Target, a phosphopantetheine-binding protein from an unclassified Crossiella (possibly one domain of it): MEMVWDARFEALLRDALDGLPEDAPLTGQAELAALGLSSIRAMALLVALEREFDVEFDVEELDADMFTSPDSLWHALSGLMSTASH

Starting nanobody, numbered sequentially along the chain: QVQLVESGGGVVQAGGSLRLSCAASGSTFPLEVPAWYRQAPGNVRRLVAAISSFAGMINYEDSVRGRFTISRDNAENTVSLQMNSLKPEDTAIYYCNVIALVRPIRGIEESWGQGTQVTVSS

Co-folded model of the target and the binder:
Amino acid sequence: MEMVWDARFEALLRDALDGLPEDAPLTGQAELAALGLSSIRAMALLVALEREFDVEFDVEELDADMFTSPDSLWHALSGLMSTASH
Amino acid sequence: QVQLVESGGGVVQAGGSLRLSCAASGSTFPLEVPAWYRQAPGNVRRLVAAISSFAGMINYEDSVRGRFTISRDNAENTVSLQMNSLKPEDTAIYYCNVIALVRPIRGIEESWGQGTQVTVSS
């Protein structure tokens, strides 16, 4: 099932990838590792996502599977946004 | 643009210790992911350790875990690598690296230092 994500999320995710053409579609099932998301780029992406969406990732809540695809990463981020207080 | 200068390399006996330091200028360190890589002769450059702006997000290569400690000092704009229990296989050129996502202008920014030699003799 392909999730509908925020355009800001897609822009930051595309910035972290290497090998995805700018005009190519980014599908929810795409394998991010195959698109160049290294561990270091993933750390940089998390920093950028925290600042853009005003959330805090917790090391104990990080799951290696969250970086598998755009859908899995967006799902994790969405969960943090829904629990953030205003 | 980030400019990186490494220091602290040298020759040490196996079992010894060295502390590498990398001074960064030209950018805000809290928004960046500093890292150390190394390249042994005839091999590709490989990640050794990285530390994000979050104190709990540190990544180590398995062969250095427990022996090397990466740390950052945001006030001094430095990242350090404390290397203990050094082995001959740790001999390499060590490179400081910084990567950040910079929206909207460039996507991702990456900077490298010139490298510092570490030689561990048996």
């Amino acid at each position: 099932m392909e999730m509908v994500w925020d355009a800001r999320f897609e822009a930051l995710l595309r910035d972290a990838l290497d090998g995805l053409p700018e005009d190519a579609p980014l599908t929810g099932q795409a394998e991010l590792a195959a698109l160049g998301l290294s561990s270091i780029r993933a750390m940089a992406l998390l920093v950028a996502l925290e600042r853009e969406f005003d959330v805090e990732f917790d090391v104990e809540e990080l799951d290696a599977d969250m970086f598998t695809s755009p859908d899995s990463l967006w799902h994790a981020l969405s969960g943090l946004m829904s629990t953030a207080s205003h | 643009q980030v400019q990186l200068v490494e220091s602290g390399g040298g020759v040490v006996q196996a079992g010894g210790s060295l502390r590498l330091s990398c001074a960064a200028s030209g950018s805000t360190f809290p928004l960046e992911v500093p890292a150390w890589y190394r390249q042994a002769p005839g091999n590709v450059r490989r990640l050794v350790a990285a530390i994000s702006s979050f104190a709990g997000m540190i990544n180590y290569e398995d062969s250095v875990r427990g022996r090397f400690t990466i740390s950052r000092d945001n006030a001094e704009n430095t990242v350090s690598l404390q290397m203990n229990s050094l082995k001959p296989e740790d001999t390499a050129i060590y490179y400081c690296n910084v990567i950040a996502l910079v929206r909207p202008i460039r996507g991702i920014e990456e900077s490298w230092g010139q490298g510092t030699q570490v030689t561990v003799s048996s």

All structures, gains, losses and neutral effects described here are computed, not measured.

## Design 1

The CDR2 mutation S52->A outperforms the starting nanobody in silico. The starting sequence has no reliable pose, whereas the mutant docks with A52 grazing target helix residues M43 and V47. Losing the hydroxyl may suit this nonpolar patch. The mutant becomes the parent sequence.

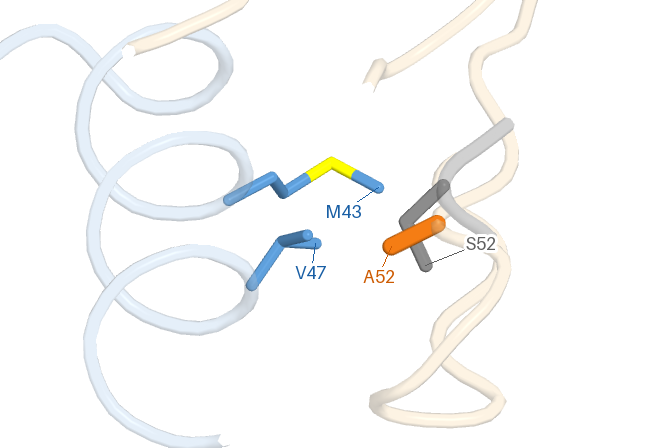
S52->A beside target M43 and V47, with the old side chain gray, the new one orange and target residues blue. Only one of the repeated predictions is pictured each time, with dashes for its possible hydrogen bonds; the text counts only contacts that most of the models share.

## Design 2

With V33->S in CDR1 and N97->H in CDR3, the design underperforms the parent sequence. V33 packs against target M43 and A44, and N97 brushes target I40, but the mutant cannot be placed reliably. Serine plausibly gives up useful hydrophobic packing, although histidine may also contribute.

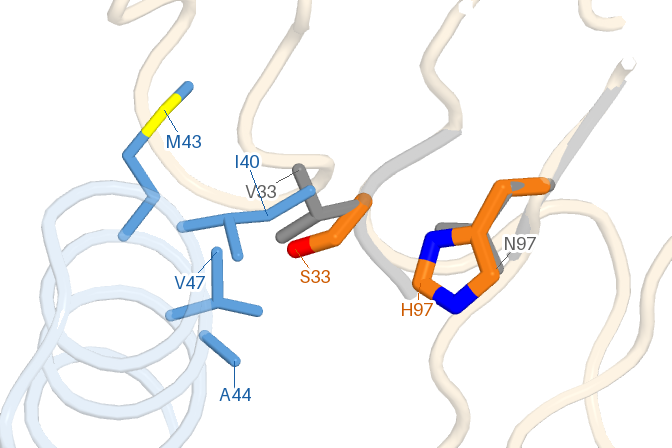
V33->S and N97->H overlaid on the parent pose, with target I40, M43, A44 and V47.

## Design 3

Combining V33->Y (CDR1), A52->S and A55->Y (CDR2) and L101->F (CDR3) underperforms by a wide margin, and no dependable pose remains. In the parent sequence, V33 rests on target M43 and A44, and L101 on target D15, A16, A44, L45 and A48. A55 only skims target E50, F57 and V59. Adding several rings at once may crowd the interface.

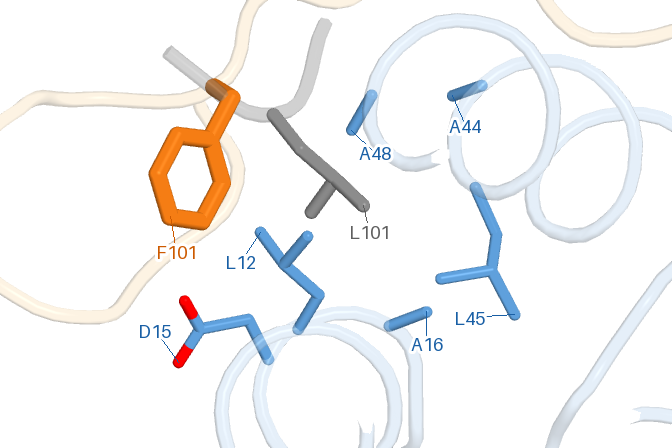
L101->F overlaid on the parent pose, with target L12, D15, A16, A44, L45 and A48.

## Design 4

P30->F (CDR1), A52->V (CDR2), R106->S and G107->S (CDR3) together underperform severely. The docking becomes uncertain even though the replaced residues make little contact: P30 has no steady partner, A52 is marginal, and R106 and G107 graze target D15. Replacing proline and glycine could reshape the loops, or valine could fit poorly at position 52.

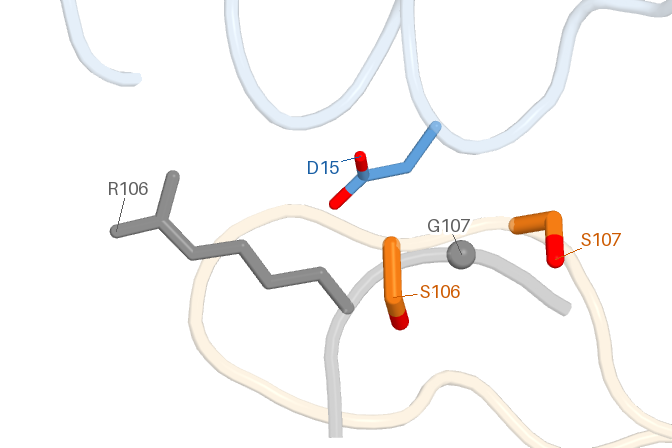
R106->S and G107->S overlaid on the parent pose, with target D15.

## Design 5

The pair A52->M (CDR2) and L101->F (CDR3) underperforms in silico, leaving no trustworthy pose. Both mutations add bulk against the same target helix, at position 52 near M43 and V47 and at position 101 near A44, L45 and A48. Either could disturb the fit.

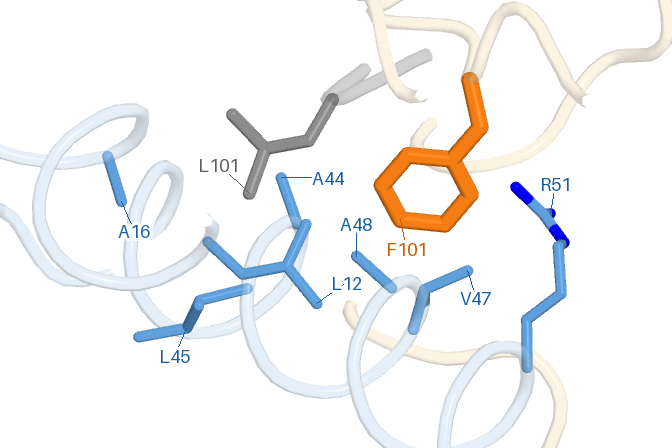
L101->F overlaid on the parent pose, with target L12, A16, A44, L45, V47, A48 and R51.

## Design 6

A design carrying L31->I (CDR1), A55->G (CDR2), I99->D and L101->R (CDR3) greatly underperforms the parent sequence. There, the L31 backbone hydrogen-bonds to target R51, I99 packs on target I40, and L101 covers a mostly nonpolar patch. The mutant has no settled pose. Burying charges at positions 99 and 101 is a likely cost, though neither is tested alone.

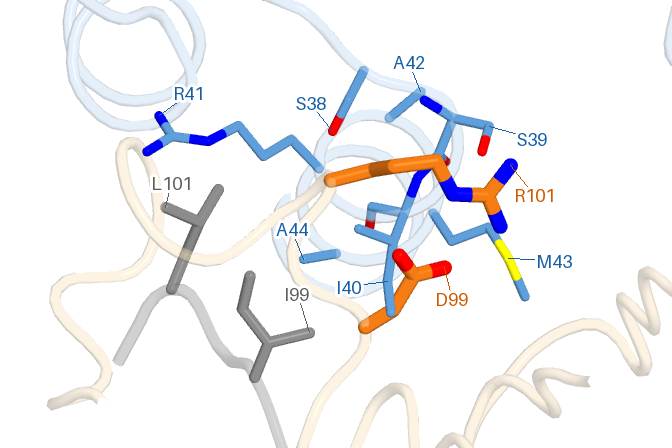
L101->R and I99->D overlaid on the parent pose, with target S38 through A44.

## Design 7

On its own, L101->Y in CDR3 underperforms. Leucine's packing against target D15, A16, A44, L45 and A48 gives way to an uncertain pose. With the surrounding loop unchanged, the larger, rigid side chain apparently does not settle into leucine's place.

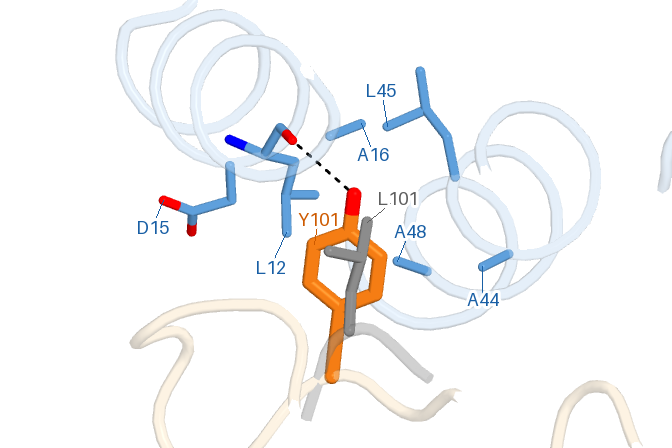
L101->Y with target L12, D15, A16, A44, L45 and A48.

## Design 8

A52->S, A55->L and M57->F in CDR2, joined by L101->A in CDR3, underperform the parent sequence. No reliable complex is predicted. Flexible M57 normally lies against target M43, L46 and L62, where a ring may fit less well, and alanine at position 101 is probably too short to replace leucine's packing. These effects cannot be separated.

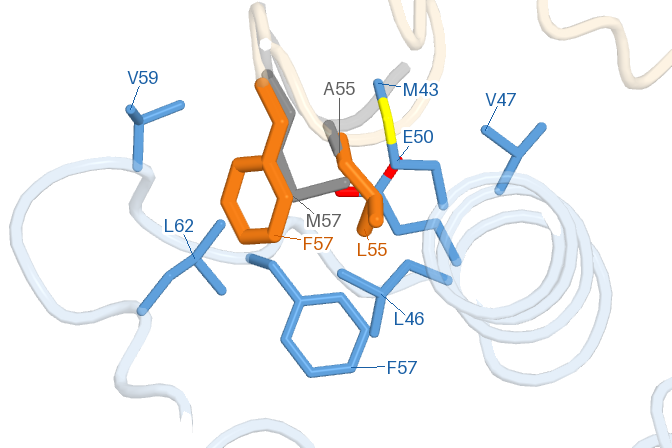
M57->F and A55->L overlaid on the parent pose, with target M43, L46, V47, E50, F57, V59 and L62.

## Design 9

E32->D (CDR1) with G56->R (CDR2) outperforms in silico, and both are carried forward. E32 has no steady contact, whereas D32 packs on target V47 and forms a salt bridge with target R51. R56, like the glycine, merely grazes target V59, and binder F54 loses its packing on target E50. The shorter acid seems better placed to meet R51, but it shares the credit with R56.

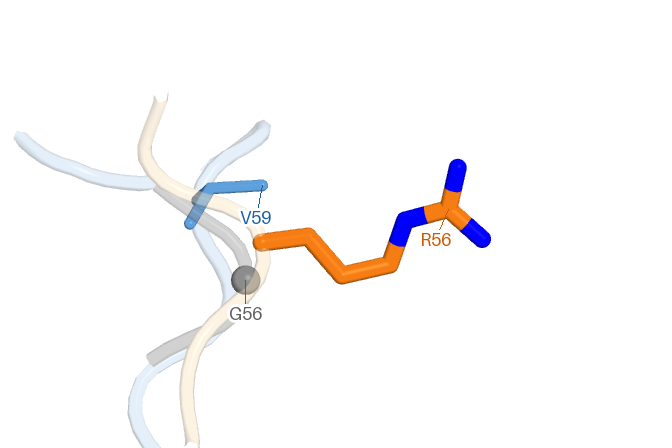
G56->R beside target V59.

## Design 10

The single CDR3 mutation A100->I underperforms the new parent sequence. Neither residue makes steady contact with the target, so contacts do not explain the loss.

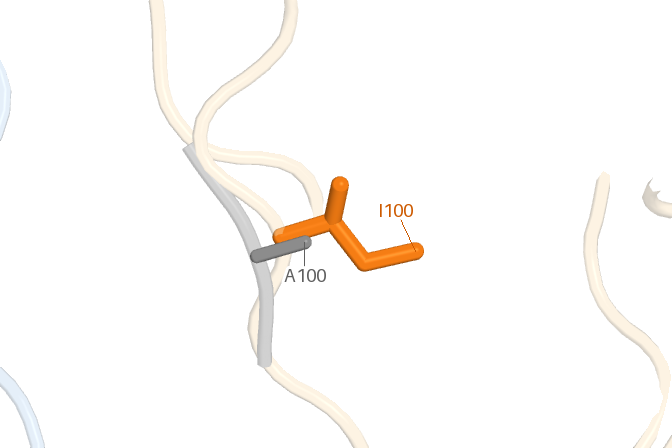
A100->I, with no target residue close enough to draw.

## Design 11

The CDR3 set I99->L, L101->Y, I105->P and I108->L outperforms the parent sequence and replaces it. L99 extends the packing on target I40 to R41 and A44, and L108 adds target D15 to A16 and R41. Y101 keeps most of leucine's contacts and hydrogen-bonds to the backbone of target L12. Position 105 stays clear of the target. Binder N59 loses a hydrogen bond to target S39, and binder R103 leaves target L12.

Because tyrosine alone underperforms in design 7, its fit probably depends on the accompanying mutations or those inherited from design 9.

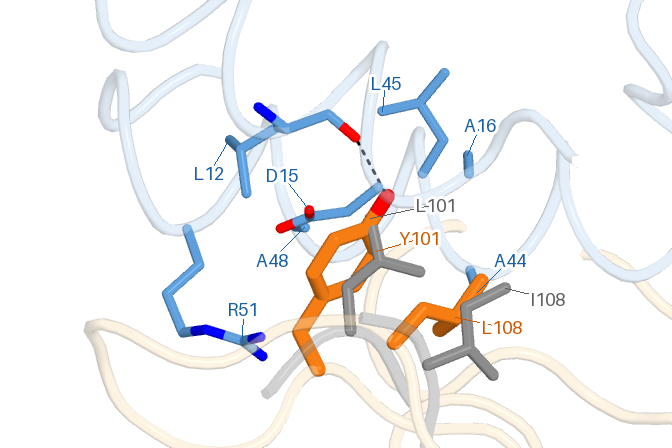
L101->Y and I108->L with target L12, D15, A16, A44, L45, A48 and R51.

## Design 12

Pairing A100->I with R103->T in CDR3 underperforms. Neither position engages the target steadily before or after, yet binder M57 loses its packing on target M43. The effect appears indirect and agrees with the result for A100->I alone.

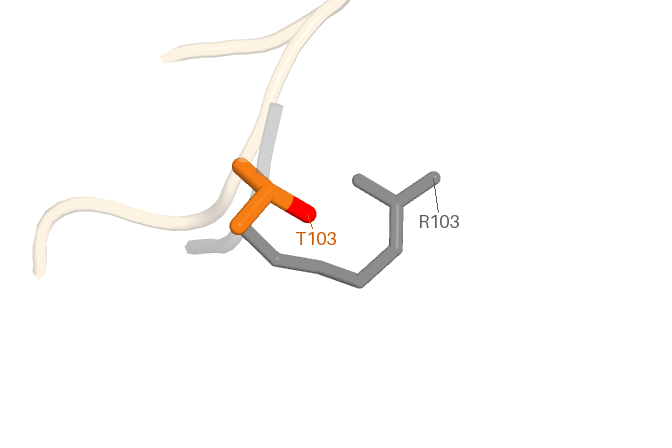
R103->T, with no target residue close enough to draw.

## Design 13

In CDR1, T28->D and P34->M jointly outperform the parent sequence and are retained. Neither the old nor the new residues contact the target steadily, but nearby D32 gains packing on target A44. A shift in the loop is one possible explanation.

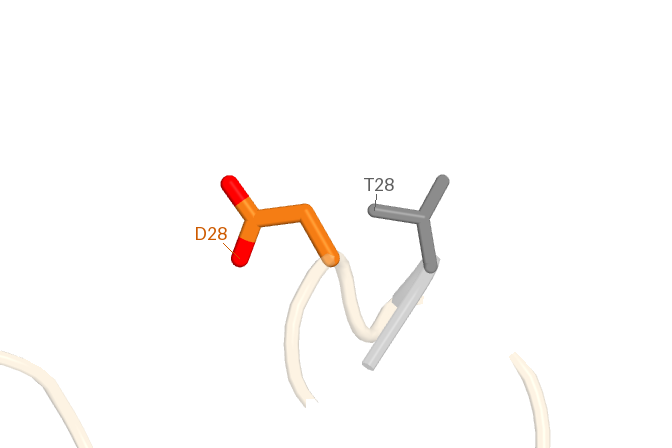
T28->D, with no target residue close enough to draw.

## Design 14

The design with L99->E and L108->Y in CDR3 underperforms in silico. E99 trades packing on target I40, R41 and A44 for a salt bridge with R41. Y108 keeps leucine's contacts, reaches target L45 and hydrogen-bonds to the target L12 backbone. Binder Y101 loses that same bond and instead bonds to target D15, and both Y101 and binder D32 leave target A44. The new polar contacts apparently fail to repay the lost packing.

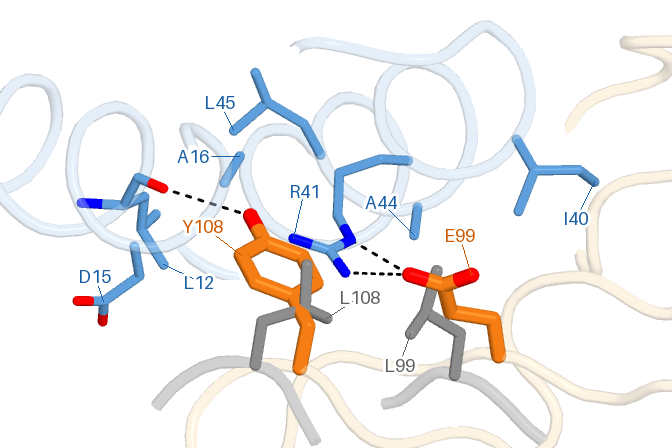
L108->Y and L99->E with target L12, D15, A16, I40, R41, A44 and L45.

## Design 15

A52->S, S53->Y and F54->S in CDR2, together with E109->I in CDR3, outperform the parent sequence and are all kept. S52 packs on target M43, which alanine only grazes, and Y53 skims target V47 as serine does. S54 gives up phenylalanine's packing on target V47 and E50, position 109 has no steady contact, and binder D32 leaves target A44. These contacts do not readily explain the gain. The return of serine suggests that position 52 can accept a hydroxyl, depending on its surroundings.

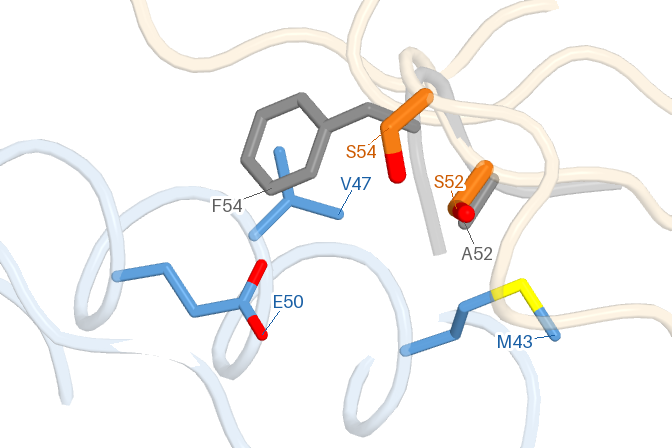
A52->S and F54->S with target M43, V47 and E50.

## Design 16

D32->W (CDR1), A50->I and S52->Q (CDR2) and L108->K (CDR3) underperform heavily, and the pose becomes unreliable. Tryptophan cannot form the D32 salt bridge with target R51. Larger residues replace A50 and S52 against target M43, and lysine brings a positive charge to where L108 meets target R41. Any of these could be responsible.

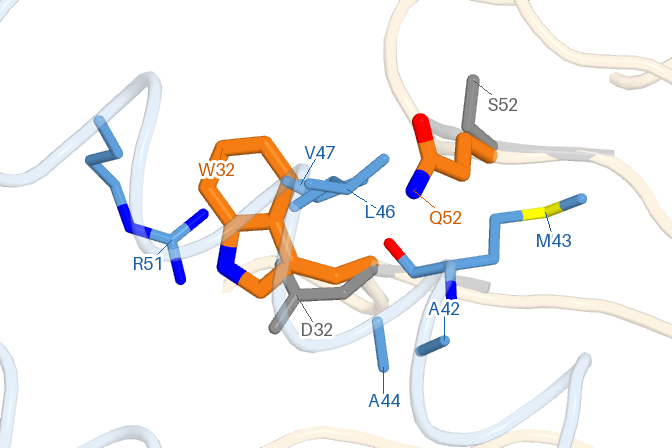
D32->W and S52->Q overlaid on the parent pose, with target A42, M43, A44, L46, V47 and R51.

## Design 17

The CDR1 pair D32->W and V33->F falls far short, underperforming the parent sequence with no dependable pose. Besides removing the acid that pairs with target R51, it puts a ring where compact V33 meets target I40, M43 and A44. Adjacent aromatic residues may be too bulky against this helix.

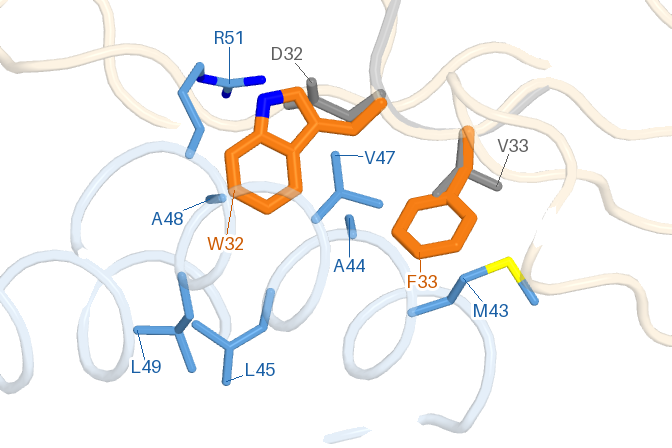
D32->W and V33->F overlaid on the parent pose, with target M43, A44, L45, V47, A48, L49 and R51.

## Design 18

With V33->R (CDR1) and L99->M (CDR3), the design underperforms sharply. V33 and L99 both pack on target I40 and A44, and the mutant cannot be docked with confidence. A long, charged arginine on this nonpolar surface seems the likelier cause, although methionine is not tested separately.

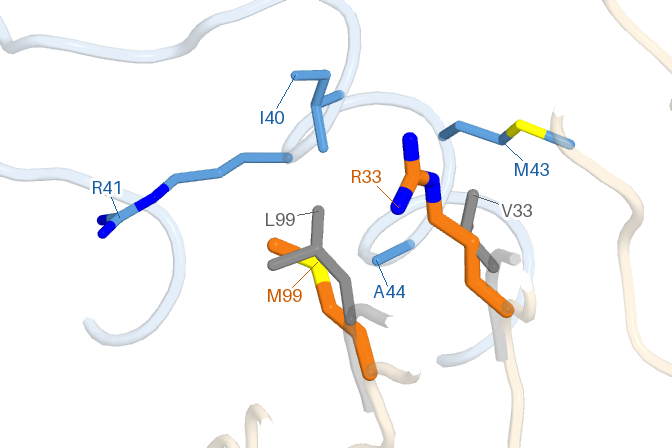
V33->R and L99->M with target I40, R41, M43 and A44.

## Design 19

A50->M with M57->D, both in CDR2, strongly underperforms in silico and yields no reliable pose. A50 and M57 share target M43, and M57 also covers target L46 and L62. Methionine may overfill position 50, while aspartate places a charge against hydrophobic side chains.

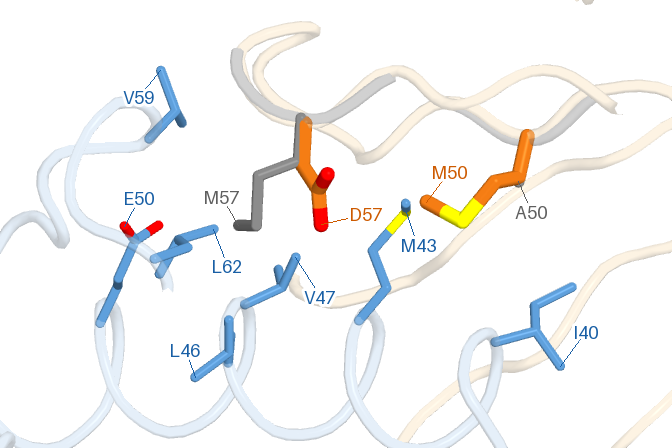
M57->D and A50->M overlaid on the parent pose, with target I40, M43, L46, V47, E50, V59 and L62.

## Final sequence and target preferences

Design 15 is the best overall and far outperforms the starting nanobody in silico, with a confidently predicted interface: QVQLVESGGGVVQAGGSLRLSCAASGSDFPLDVMAWYRQAPGNVRRLVAAISYSARMINYEDSVRGRFTISRDNAENTVSLQMNSLKPEDTAIYYCNVLAYVRPPRGLIESWGQGTQVTVSS

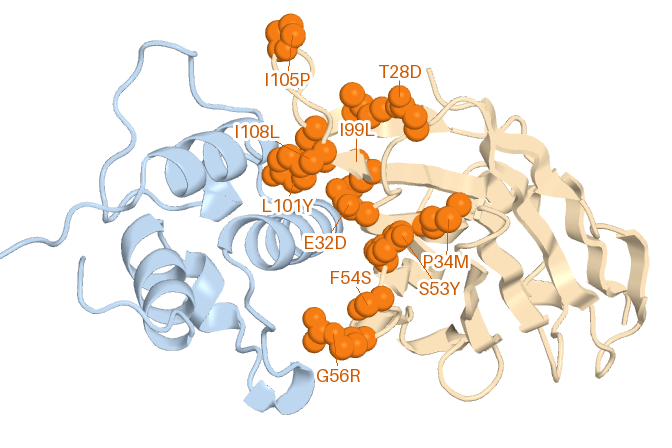
The final complex, with the target pale blue, the binder pale orange and side chains that differ from the start as orange spheres.

The predictions favor a binder that covers the target helix from I40 to R51 with closely fitted, mostly nonpolar residues. Compact V33 meets target I40, M43 and A44, with framework Y37 also on I40. Small residues at positions 50 and 52 face target M43, and flexible M57 spans target M43, L46 and L62. In CDR3, L99 packs on target I40, R41 and A44, and L108 on target D15, A16 and R41. Position 101 covers target L12, A44, L45 and A48 with leucine or, in a suitable background, a tyrosine that bonds to the L12 backbone.

Complementary charges are favored beside this core. D32 pairs with target R51, and in the final model R56 pairs with target E50, packs on target E56 and hydrogen-bonds to the target F57 backbone.

The predictions disfavor large residues at positions 33, 50 and 52, tryptophan at 32, and charges at 33, 57, 99, 101 and 108, although this evidence comes from combined mutations. Isoleucine at position 100 is also disfavored despite making no steady contact with the target.